Mutating a nanobody against a DUF192 domain-containing protein

The target is a DUF192 domain-containing protein from an Actinomycetes bacterium: MRRMALVGLVVLALAACANGGEPIHGAAGNRILVRIRTAGGTIELQDLQVARTSEAQAHGLMGRTSLPPDGGMAFVFDQETTAAFWMKDTLIPLSILFWQGDGRIIDILDMRPCREDPCPVYRASAPYVGAIEMSRGAFERLGVEVGDTLEYRLLSE

The starting binder is a nanobody, with residues numbered sequentially along the chain: EVQLQASGGGLVQAGGSLRLSCAASGRLSPFSVEAWFRQAPGKEREFVTAIILLNGSTSYTDSVKGRFTISRDNAKNTVYLEMNSLKPEDTAVYYCATFSVVTALDEFSPEYFLYWGQGTQVTVSS

Predicted structure:
């Protein structure tokens, strides 16, 4: 029954498969390669999960108790957005960066776990097309700063 | 930028009904939350109801449950508030508001909302 709230737009291509009612499993297997050009050189992030569908994006990293050192989640939006991020029920401290369509990173914010209302919302300073959440301190360790240039490639169907 | 236009207020007798509308002129993302707030004279603006575009989830403050219904017409980019069994205590200026948030939300503080419509007055006479 939890197969998926993927029934919406995502399943249009799969009408021929005919297993009926089972949620799509494929969104959990999506991969992304991210490269960031920093003052200290180019870094690559290969261990990020990617949230491409609105449903995956709404779930985010809720309930996680740890991440690998270079792990996290990339959020890739079809259109420019001003959507805020909320840390309710996120159990570990995170940092988030936001980038615009030309790849420029415009904000990097630290976000605290929140278990009791009211929880703060976190916003980019301008509309953006993507975001990456990692453990707090990871962007500093990697030398990533506002103004750096981000490129990515999606590696799954 | 989103602009919101609220309408449908008026004077109604207790026990009556009204339907409020809030038309959005800008593009809303699937992460949009559309809400109604109200402000009675001398009181703080309070949450009434919200709908989340992504999955159609709705929330209501306790005092309106069973009497008010929020709904949305996606083709018209308009949210509605059906108000039934109106009481004098429902007298207020009603505001529609929206903002976008990526994760699930179960609290609707006014300070989260970036775009606000002009108010529409609802007066319920006894």

All structures and outcomes here are computed rather than measured, so every statement about binding is a prediction drawn from a modelled interface.

1. What does L54V+L105D, in the binder's CDR2 and CDR3 loops, do to the starting design? Result: Predicted binding is weaker. Originally, the binder's Leu54 rests against target Ser54 and its Leu105 against target Trp86, while the variant cannot be placed reliably. Valine shortens one contact side chain, and aspartate puts a charge where a hydrophobic group meets an aromatic ring. Either could be responsible, and the starting design stays.

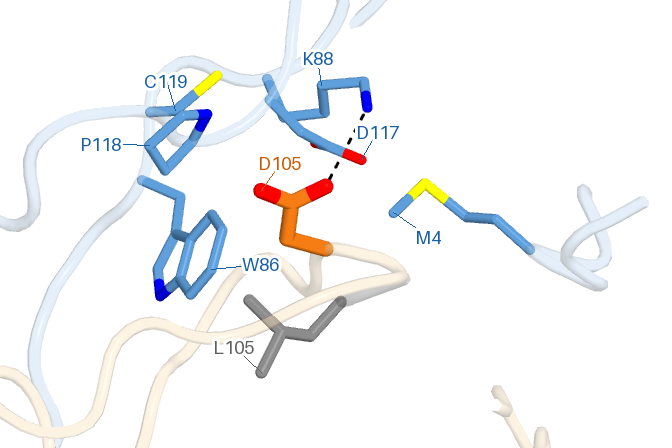
L105D is shown near target Trp86, Lys88 and Asp117, with the old side chain gray, the new one orange and target residues blue. These views use one predicted model apiece and draw its polar contacts as dashes; only those that persist from model to model count as bonds in the text.

2. How does the starting design respond to F99I+L114T, both in CDR3? Result: The modelled interaction gets weaker. Before the change, binder Leu114 lies against target Arg123, which binder Phe99 only grazes. The variant has no dependable pose, but a small, polar threonine may cover the arginine's hydrocarbon stem less well, and losing the phenylalanine ring may disturb the base of the loop.

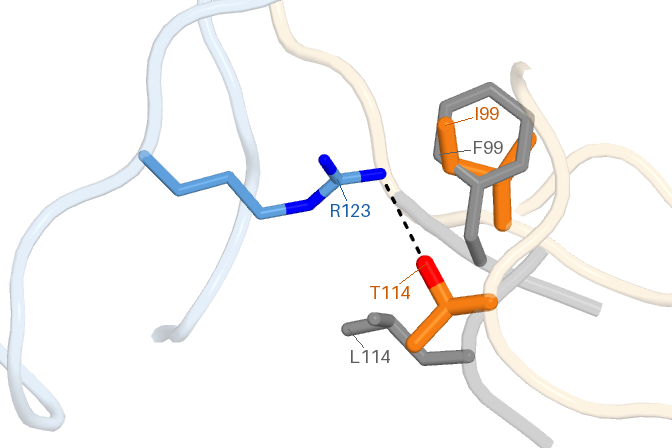
L114T and F99I are shown with target Arg123.

3. What follows from T103G+L114I, also in CDR3? Result: The pair is expected to enhance affinity, and it becomes the best design so far. Binder Gly103 gives up threonine's hydrogen bond to the backbone of target Trp86, only brushing that residue and Ala58, while Ile114 keeps the contact with target Arg123. Nearby, binder Val102 gains a backbone-to-backbone hydrogen bond with Trp86, and Val101 settles against target Ala84. Glycine's flexibility may allow this adjustment, although the two mutations cannot be judged separately.

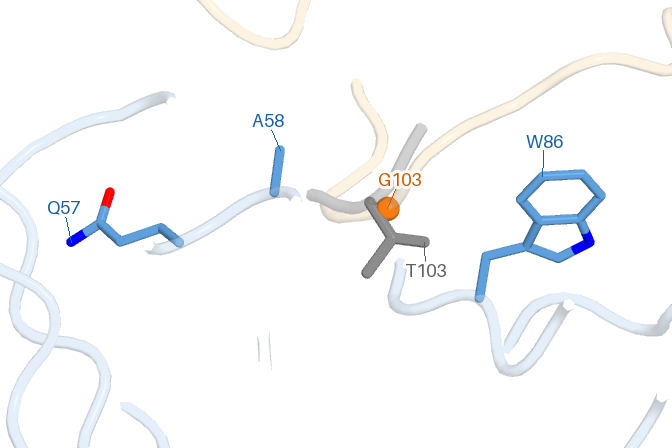
T103G is shown with target Gln57, Ala58 and Trp86.

4. With those two mutations carried forward, what is the effect of L54H+V101R, in CDR2 and CDR3? Result: There is a large predicted loss. In the best design so far, binder Leu54 touches target Ser54 and Glu55, and binder Val101 touches target Ala84. No credible arrangement emerges for the variant. A long, charged arginine may fit poorly so close to the target's backbone, and histidine replaces the leucine with a more polar ring.

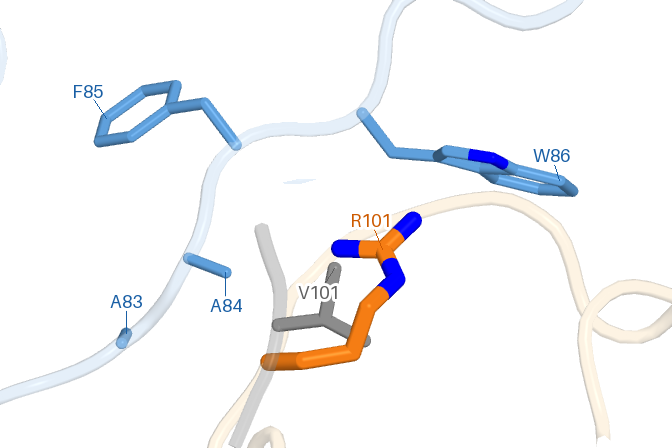
V101R is shown near target Ala83, Ala84, Phe85 and Trp86, with the variant laid onto the earlier design's pose.

5. How does F31W+F99E+L105M, spanning CDR1 and CDR3, compare with the best design so far? Result: Predicted binding is much weaker, and the variant's position is uncertain. Binder Phe31 normally nestles against target Ser54, Gln57 and Phe77, where tryptophan may be too bulky. Glutamate could in principle pair with target Arg123, but no such benefit is evident. Methionine stays hydrophobic, yet is more flexible than the leucine it replaces against target Trp86.

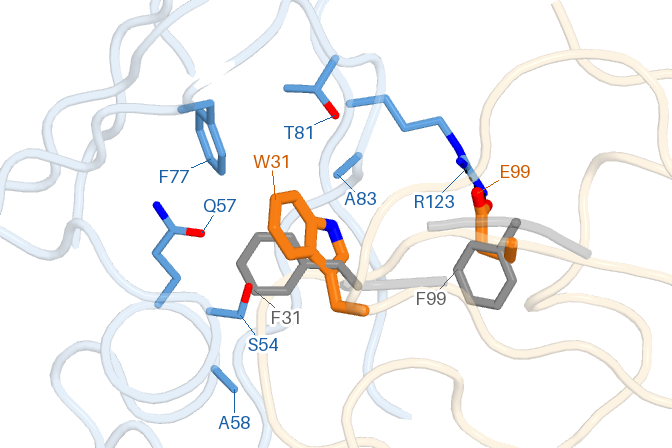
F31W and F99E are shown with target Ser54, Gln57, Phe77 and Arg123.

6. What happens with S100N+E107K in CDR3? Result: The pair is expected to reduce affinity. Binder Asn100 preserves serine's contact with target Ala83 and its backbone hydrogen bond with Ala84. Lys107 removes a like-charge pairing with target Asp117, but forms no salt bridge and gives up glutamate's close fit against Asp117 and Pro118. Binder Leu105 also leaves target Trp86, although Val101 and Asp106 move against that ring. The lost packing may outweigh the better charge match.

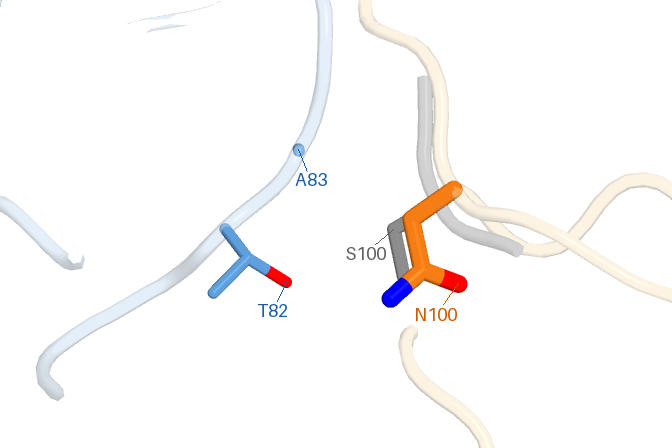
S100N is shown with target Thr82 and Ala83.

7. Where does F31G+G103Y+I114V, in CDR1 and CDR3, take the design? Result: The combination is predicted to be very damaging, and it yields no trustworthy complex. Glycine strips away the binder ring that meets target Ser54, Gln57 and Phe77, and valine offers target Arg123 less surface than isoleucine. Tyrosine at binder position 103 may also crowd the space beside target Ala58 and Trp86.

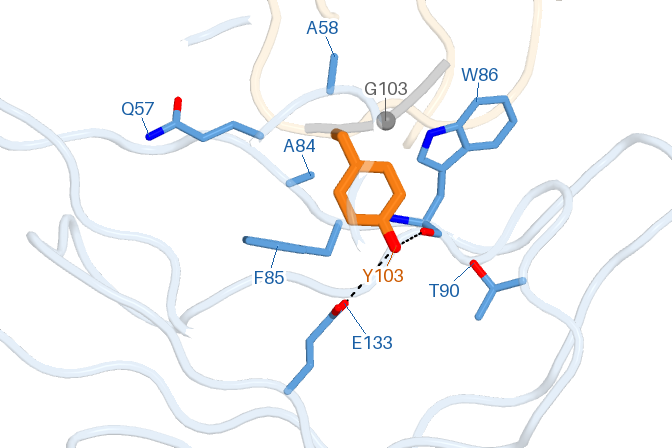
G103Y is shown with target Gln57, Ala58, Phe85 and Trp86.

8. What comes of G103T+L105I+E107S, all in CDR3? Result: Predicted binding is stronger, making this the best design so far. Binder Thr103 recovers its hydrogen bond to the backbone of target Trp86, and Ile105 maintains the hydrophobic contact with that residue. Ser107 hydrogen-bonds to target Asp117, replacing a likely repulsion between acids with a compatible polar pairing. Binder Ala104 adds a backbone hydrogen bond with target Ala58.

The fit shifts elsewhere too: binder Phe31 leaves target Ser54 and Gln57 and joins Val102 against target Ala83, while binder Arg27 loses its hydrogen bond to target Gln79. No single mutation can take the credit. Because position 103 is threonine again, the changes carried forward are L105I+E107S+L114I.

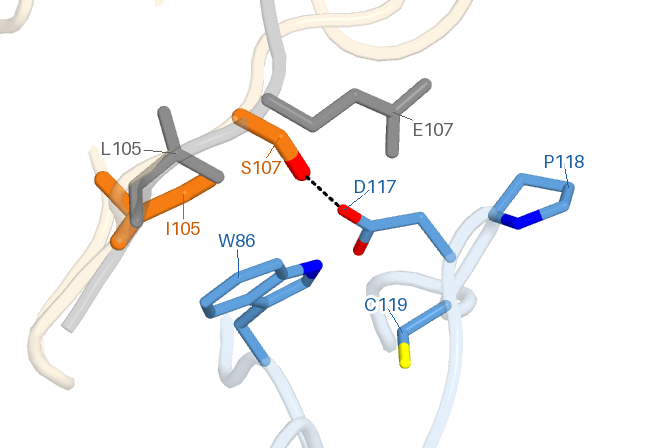
E107S and L105I are shown with target Trp86, Asp117, Pro118 and Cys119.

9. On this background, what does L54H+F99D+V101F do in CDR2 and CDR3? Result: The modelled interaction gets much weaker, with no well-defined binding position. Beforehand, binder Leu54 meets target Ser54, Phe99 skims target Arg123, and Val101 lies lightly against target Ala83, Ala84 and Trp86. Light contact need not mean spare room for a phenylalanine at 101. As in round 5, an acid at 99 brings no visible reward, perhaps because the original ring supports the loop.

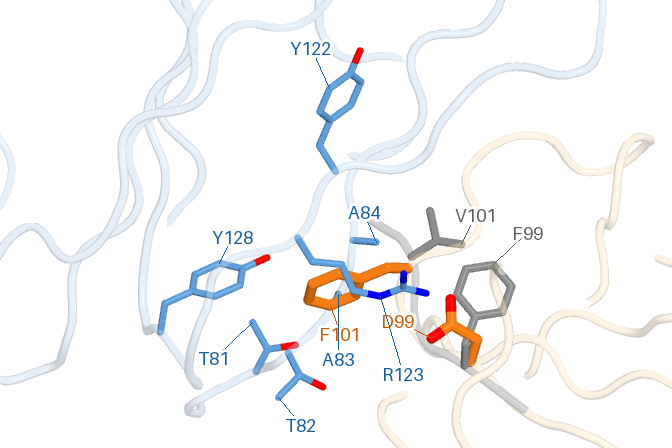
V101F and F99D are shown near target Ala83, Ala84 and Arg123, with the variant laid onto the earlier design's pose.

10. How does the design fare with A104L+S107E+I114L in CDR3? Result: There is a predicted loss. Binder Leu104 retains alanine's contact and backbone hydrogen bond with target Ala58, and Leu114 still meets target Arg123. Glu107 reaches target Trp86, Asp117 and Pro118 and hydrogen-bonds to the Cys119 backbone, but it trades serine's bond to Asp117 for a like-charge pairing. That repulsion may outweigh the added contact, and binder Val102 also slips off target Ala83.

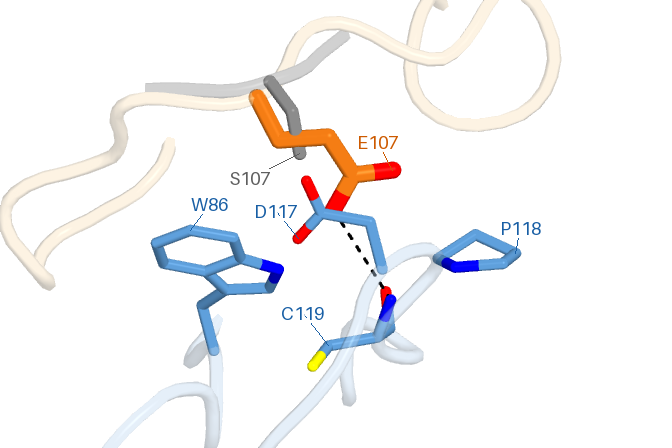
S107E is shown with target Trp86, Asp117, Pro118 and Cys119.

11. What is the effect of F31V+I105T, in CDR1 and CDR3? Result: The pair is expected to reduce affinity sharply. In the best design so far, binder Phe31 rests on target Phe77 and Ala83, and binder Ile105 on target Trp86. The variant cannot be positioned with confidence. Valine may be too short to stand in for the ring, while threonine keeps isoleucine's branching but offers less hydrophobic surface.

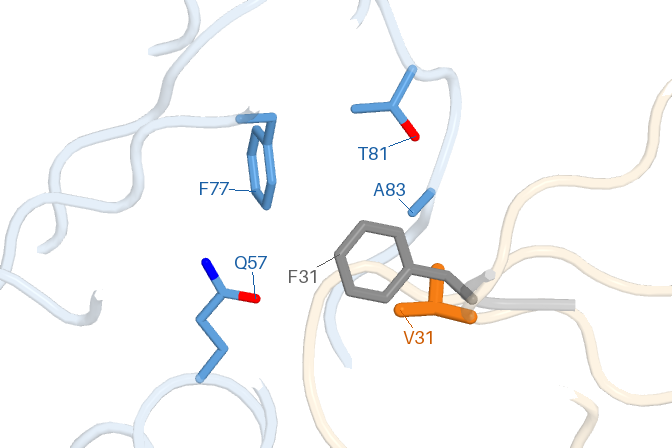
F31V is shown near target Gln57, Phe77 and Ala83, with the variant laid onto the earlier design's pose.

12. What about F31L+I105P at the same two positions? Result: Predicted binding is weaker. Binder Leu31 lies against target Ser54, Gln57 and Ala58 instead of Phe77 and Ala83. Pro105 still contacts target Trp86, but binder Ala104 loses its backbone bond to target Ala58, possibly because proline constrains the loop. Binder Val102 also leaves target Phe77 and Ala83, and new contacts with target Ser54, Glu55 and Met62 apparently do not compensate.

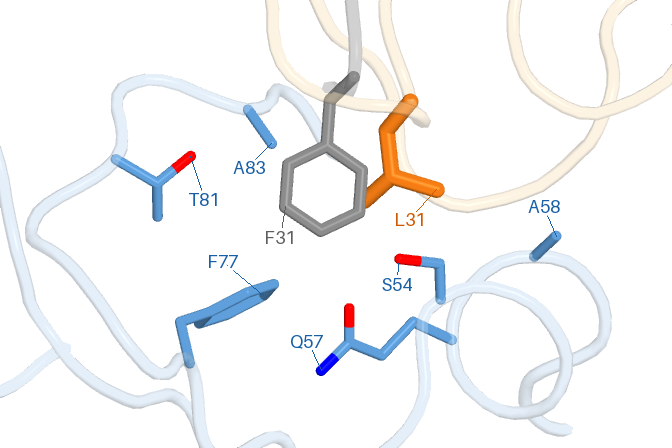
F31L is shown with target Ser54, Gln57, Ala58, Phe77 and Ala83.

13. How does I105G+S107E+I114L, within CDR3, turn out? Result: A large loss is predicted. Binder Gly105 has almost no contact with target Trp86, Glu107 again sets an acid beside target Asp117, and Leu114 stays against target Arg123. The hydrogen bonds from binder Thr103 to Trp86 and from Ala104 to target Ala58 both disappear. Round 10 shares two of these mutations and has a smaller predicted loss, suggesting that the side chain at 105 matters, though that round also changes position 104.

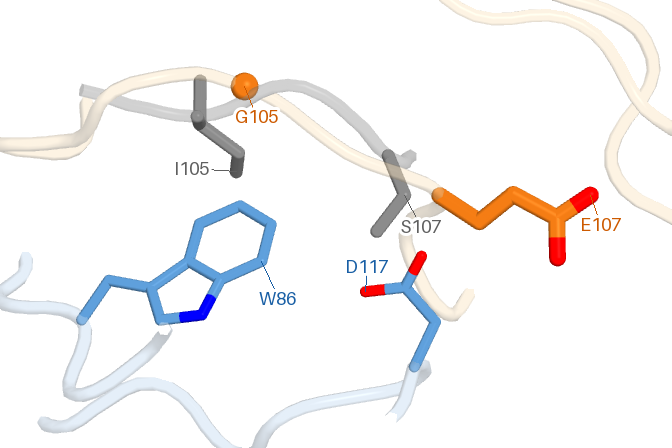
S107E and I105G are shown with target Trp86 and Asp117.

14. What does R27Y+T103K+D106S, in CDR1 and CDR3, bring? Result: The modelled interaction becomes far weaker. Binder Tyr27 makes fuller contact with target Gln79 than arginine does, and Lys103 lies along target Trp86 and forms a salt bridge with target Glu133. Ser106 hydrogen-bonds to target Lys88 and removes a like charge near Asp117. However, threonine's bond to the Trp86 backbone goes, as do aspartate's contact with that ring and some binder contacts with target Ala58 and Ala83. The contacts alone do not explain so large a drop.

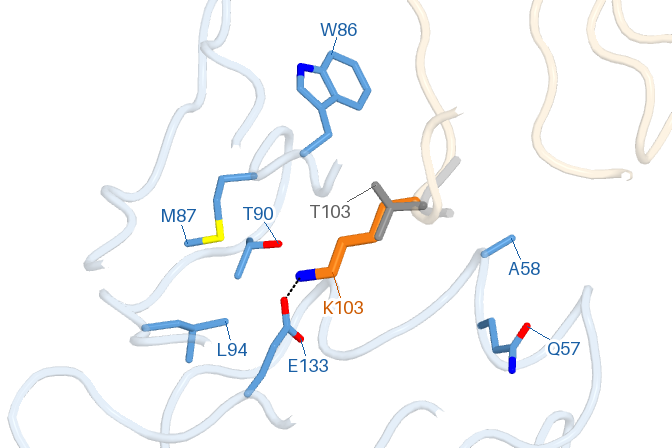
T103K is shown with target Ala58, Trp86 and Glu133.

15. How does the design take L54F+I105Y+Y112R, in CDR2 and CDR3? Result: The set is predicted to be highly damaging, leaving no reliable pose. Ordinarily, binder Tyr112 hydrogen-bonds to target Trp86 and the Cys119 backbone, rests against Val121, and bonds to Arg123 through its own backbone. Arginine is unlikely to reproduce that geometry and brings a positive charge near Arg123. The new rings at binder positions 54 and 105 may also crowd target Ser54 and Trp86.

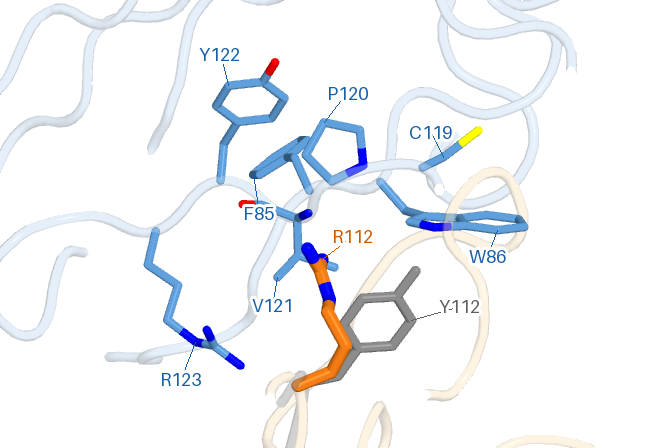
Y112R is shown near target Trp86, Cys119, Val121 and Arg123, with the variant laid onto the earlier design's pose.

16. What follows from F99H+E111L+Y112W in CDR3? Result: Predicted binding is far weaker, and the variant's placement is unresolved. Binder Phe99 and Glu111 only graze target Arg123 beforehand, though leucine removes a potentially helpful opposite charge. Tryptophan keeps position 112 aromatic, but it is larger and lacks tyrosine's hydroxyl, so it may not sustain the hydrogen bonds to target Trp86 and Cys119.

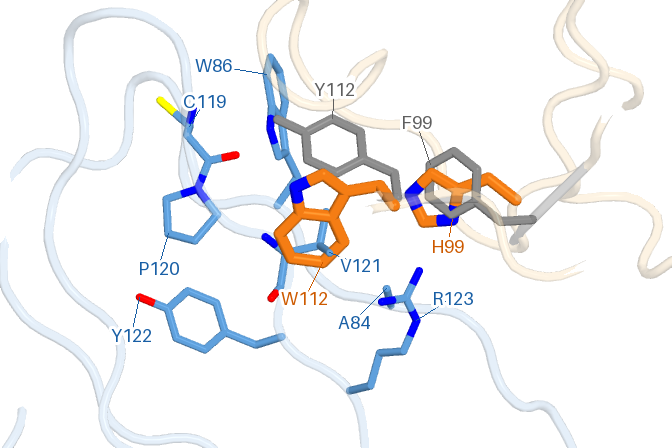
Y112W and F99H are shown near target Trp86, Cys119, Val121 and Arg123, with the variant laid onto the earlier design's pose.

17. What does V102W+I105W do in CDR3? Result: The pair is expected to reduce affinity greatly, and no convincing complex forms in the model. Binder Val102 normally sits among target Gln57, Phe75, Phe77, Ala83 and Phe85, with its backbone bonded to Ala84. Tryptophan probably overfills this largely hydrophobic pocket, and the other tryptophan may fit against target Trp86 less well than isoleucine.

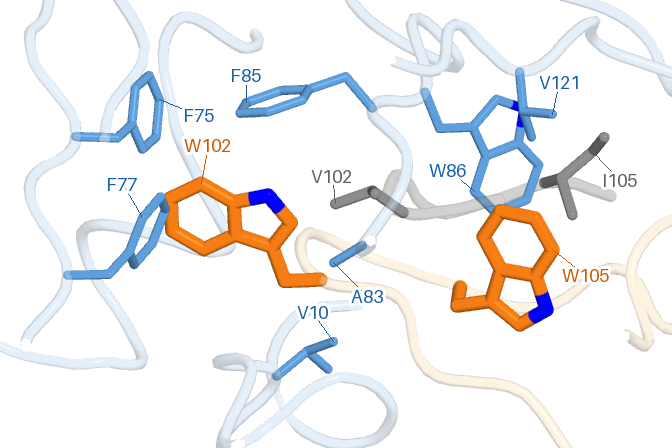
V102W and I105W are shown with target Phe75, Phe77, Phe85 and Trp86.

The best design overall comes from round 8 and differs from the start by L105I+E107S+L114I. Its predicted binding is much stronger than the starting design's, and its interface is modelled with moderate confidence.

Its sequence is: EVQLQASGGGLVQAGGSLRLSCAASGRLSPFSVEAWFRQAPGKEREFVTAIILLNGSTSYTDSVKGRFTISRDNAKNTVYLEMNSLKPEDTAVYYCATFSVVTAIDSFSPEYFIYWGQGTQVTVSS

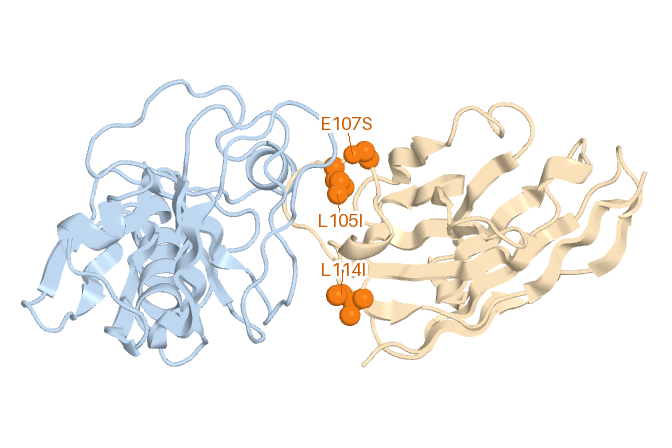
The whole final complex is shown with the target pale blue, the binder pale orange and the side chains that differ from the start as orange spheres.

For this target, the predictions favor a binder whose CDR3 combines compact hydrophobic side chains with backbone hydrogen bonds. Binder Val102 fills the pocket lined by target Phe75, Phe77 and Phe85, while the backbones of Ser100 and Val102 bond to target Ala84 and that of Ala104 to target Ala58. A small residue suits binder position 103, whether glycine or a threonine that bonds to the target's Trp86 backbone.

Around this core, the favored binder has a branched hydrophobic residue at 105 against target Trp86, and a small, neutral hydrogen-bond donor at 107 facing target Asp117. It keeps Tyr112 between target Trp86, Cys119 and Val121, with isoleucine at 114 against target Arg123. Outside CDR3, binder Phe31 covers target Phe77 and Ala83, and Leu54 meets target Ser54.

The predictions argue against bulky residues at binder positions 101 to 103, polar or aromatic residues or glycine at 105, a charge at 107, and replacing Phe31, Leu54, Phe99 or Tyr112. Since every round changes several residues together, these preferences are inferred from combinations rather than established one position at a time.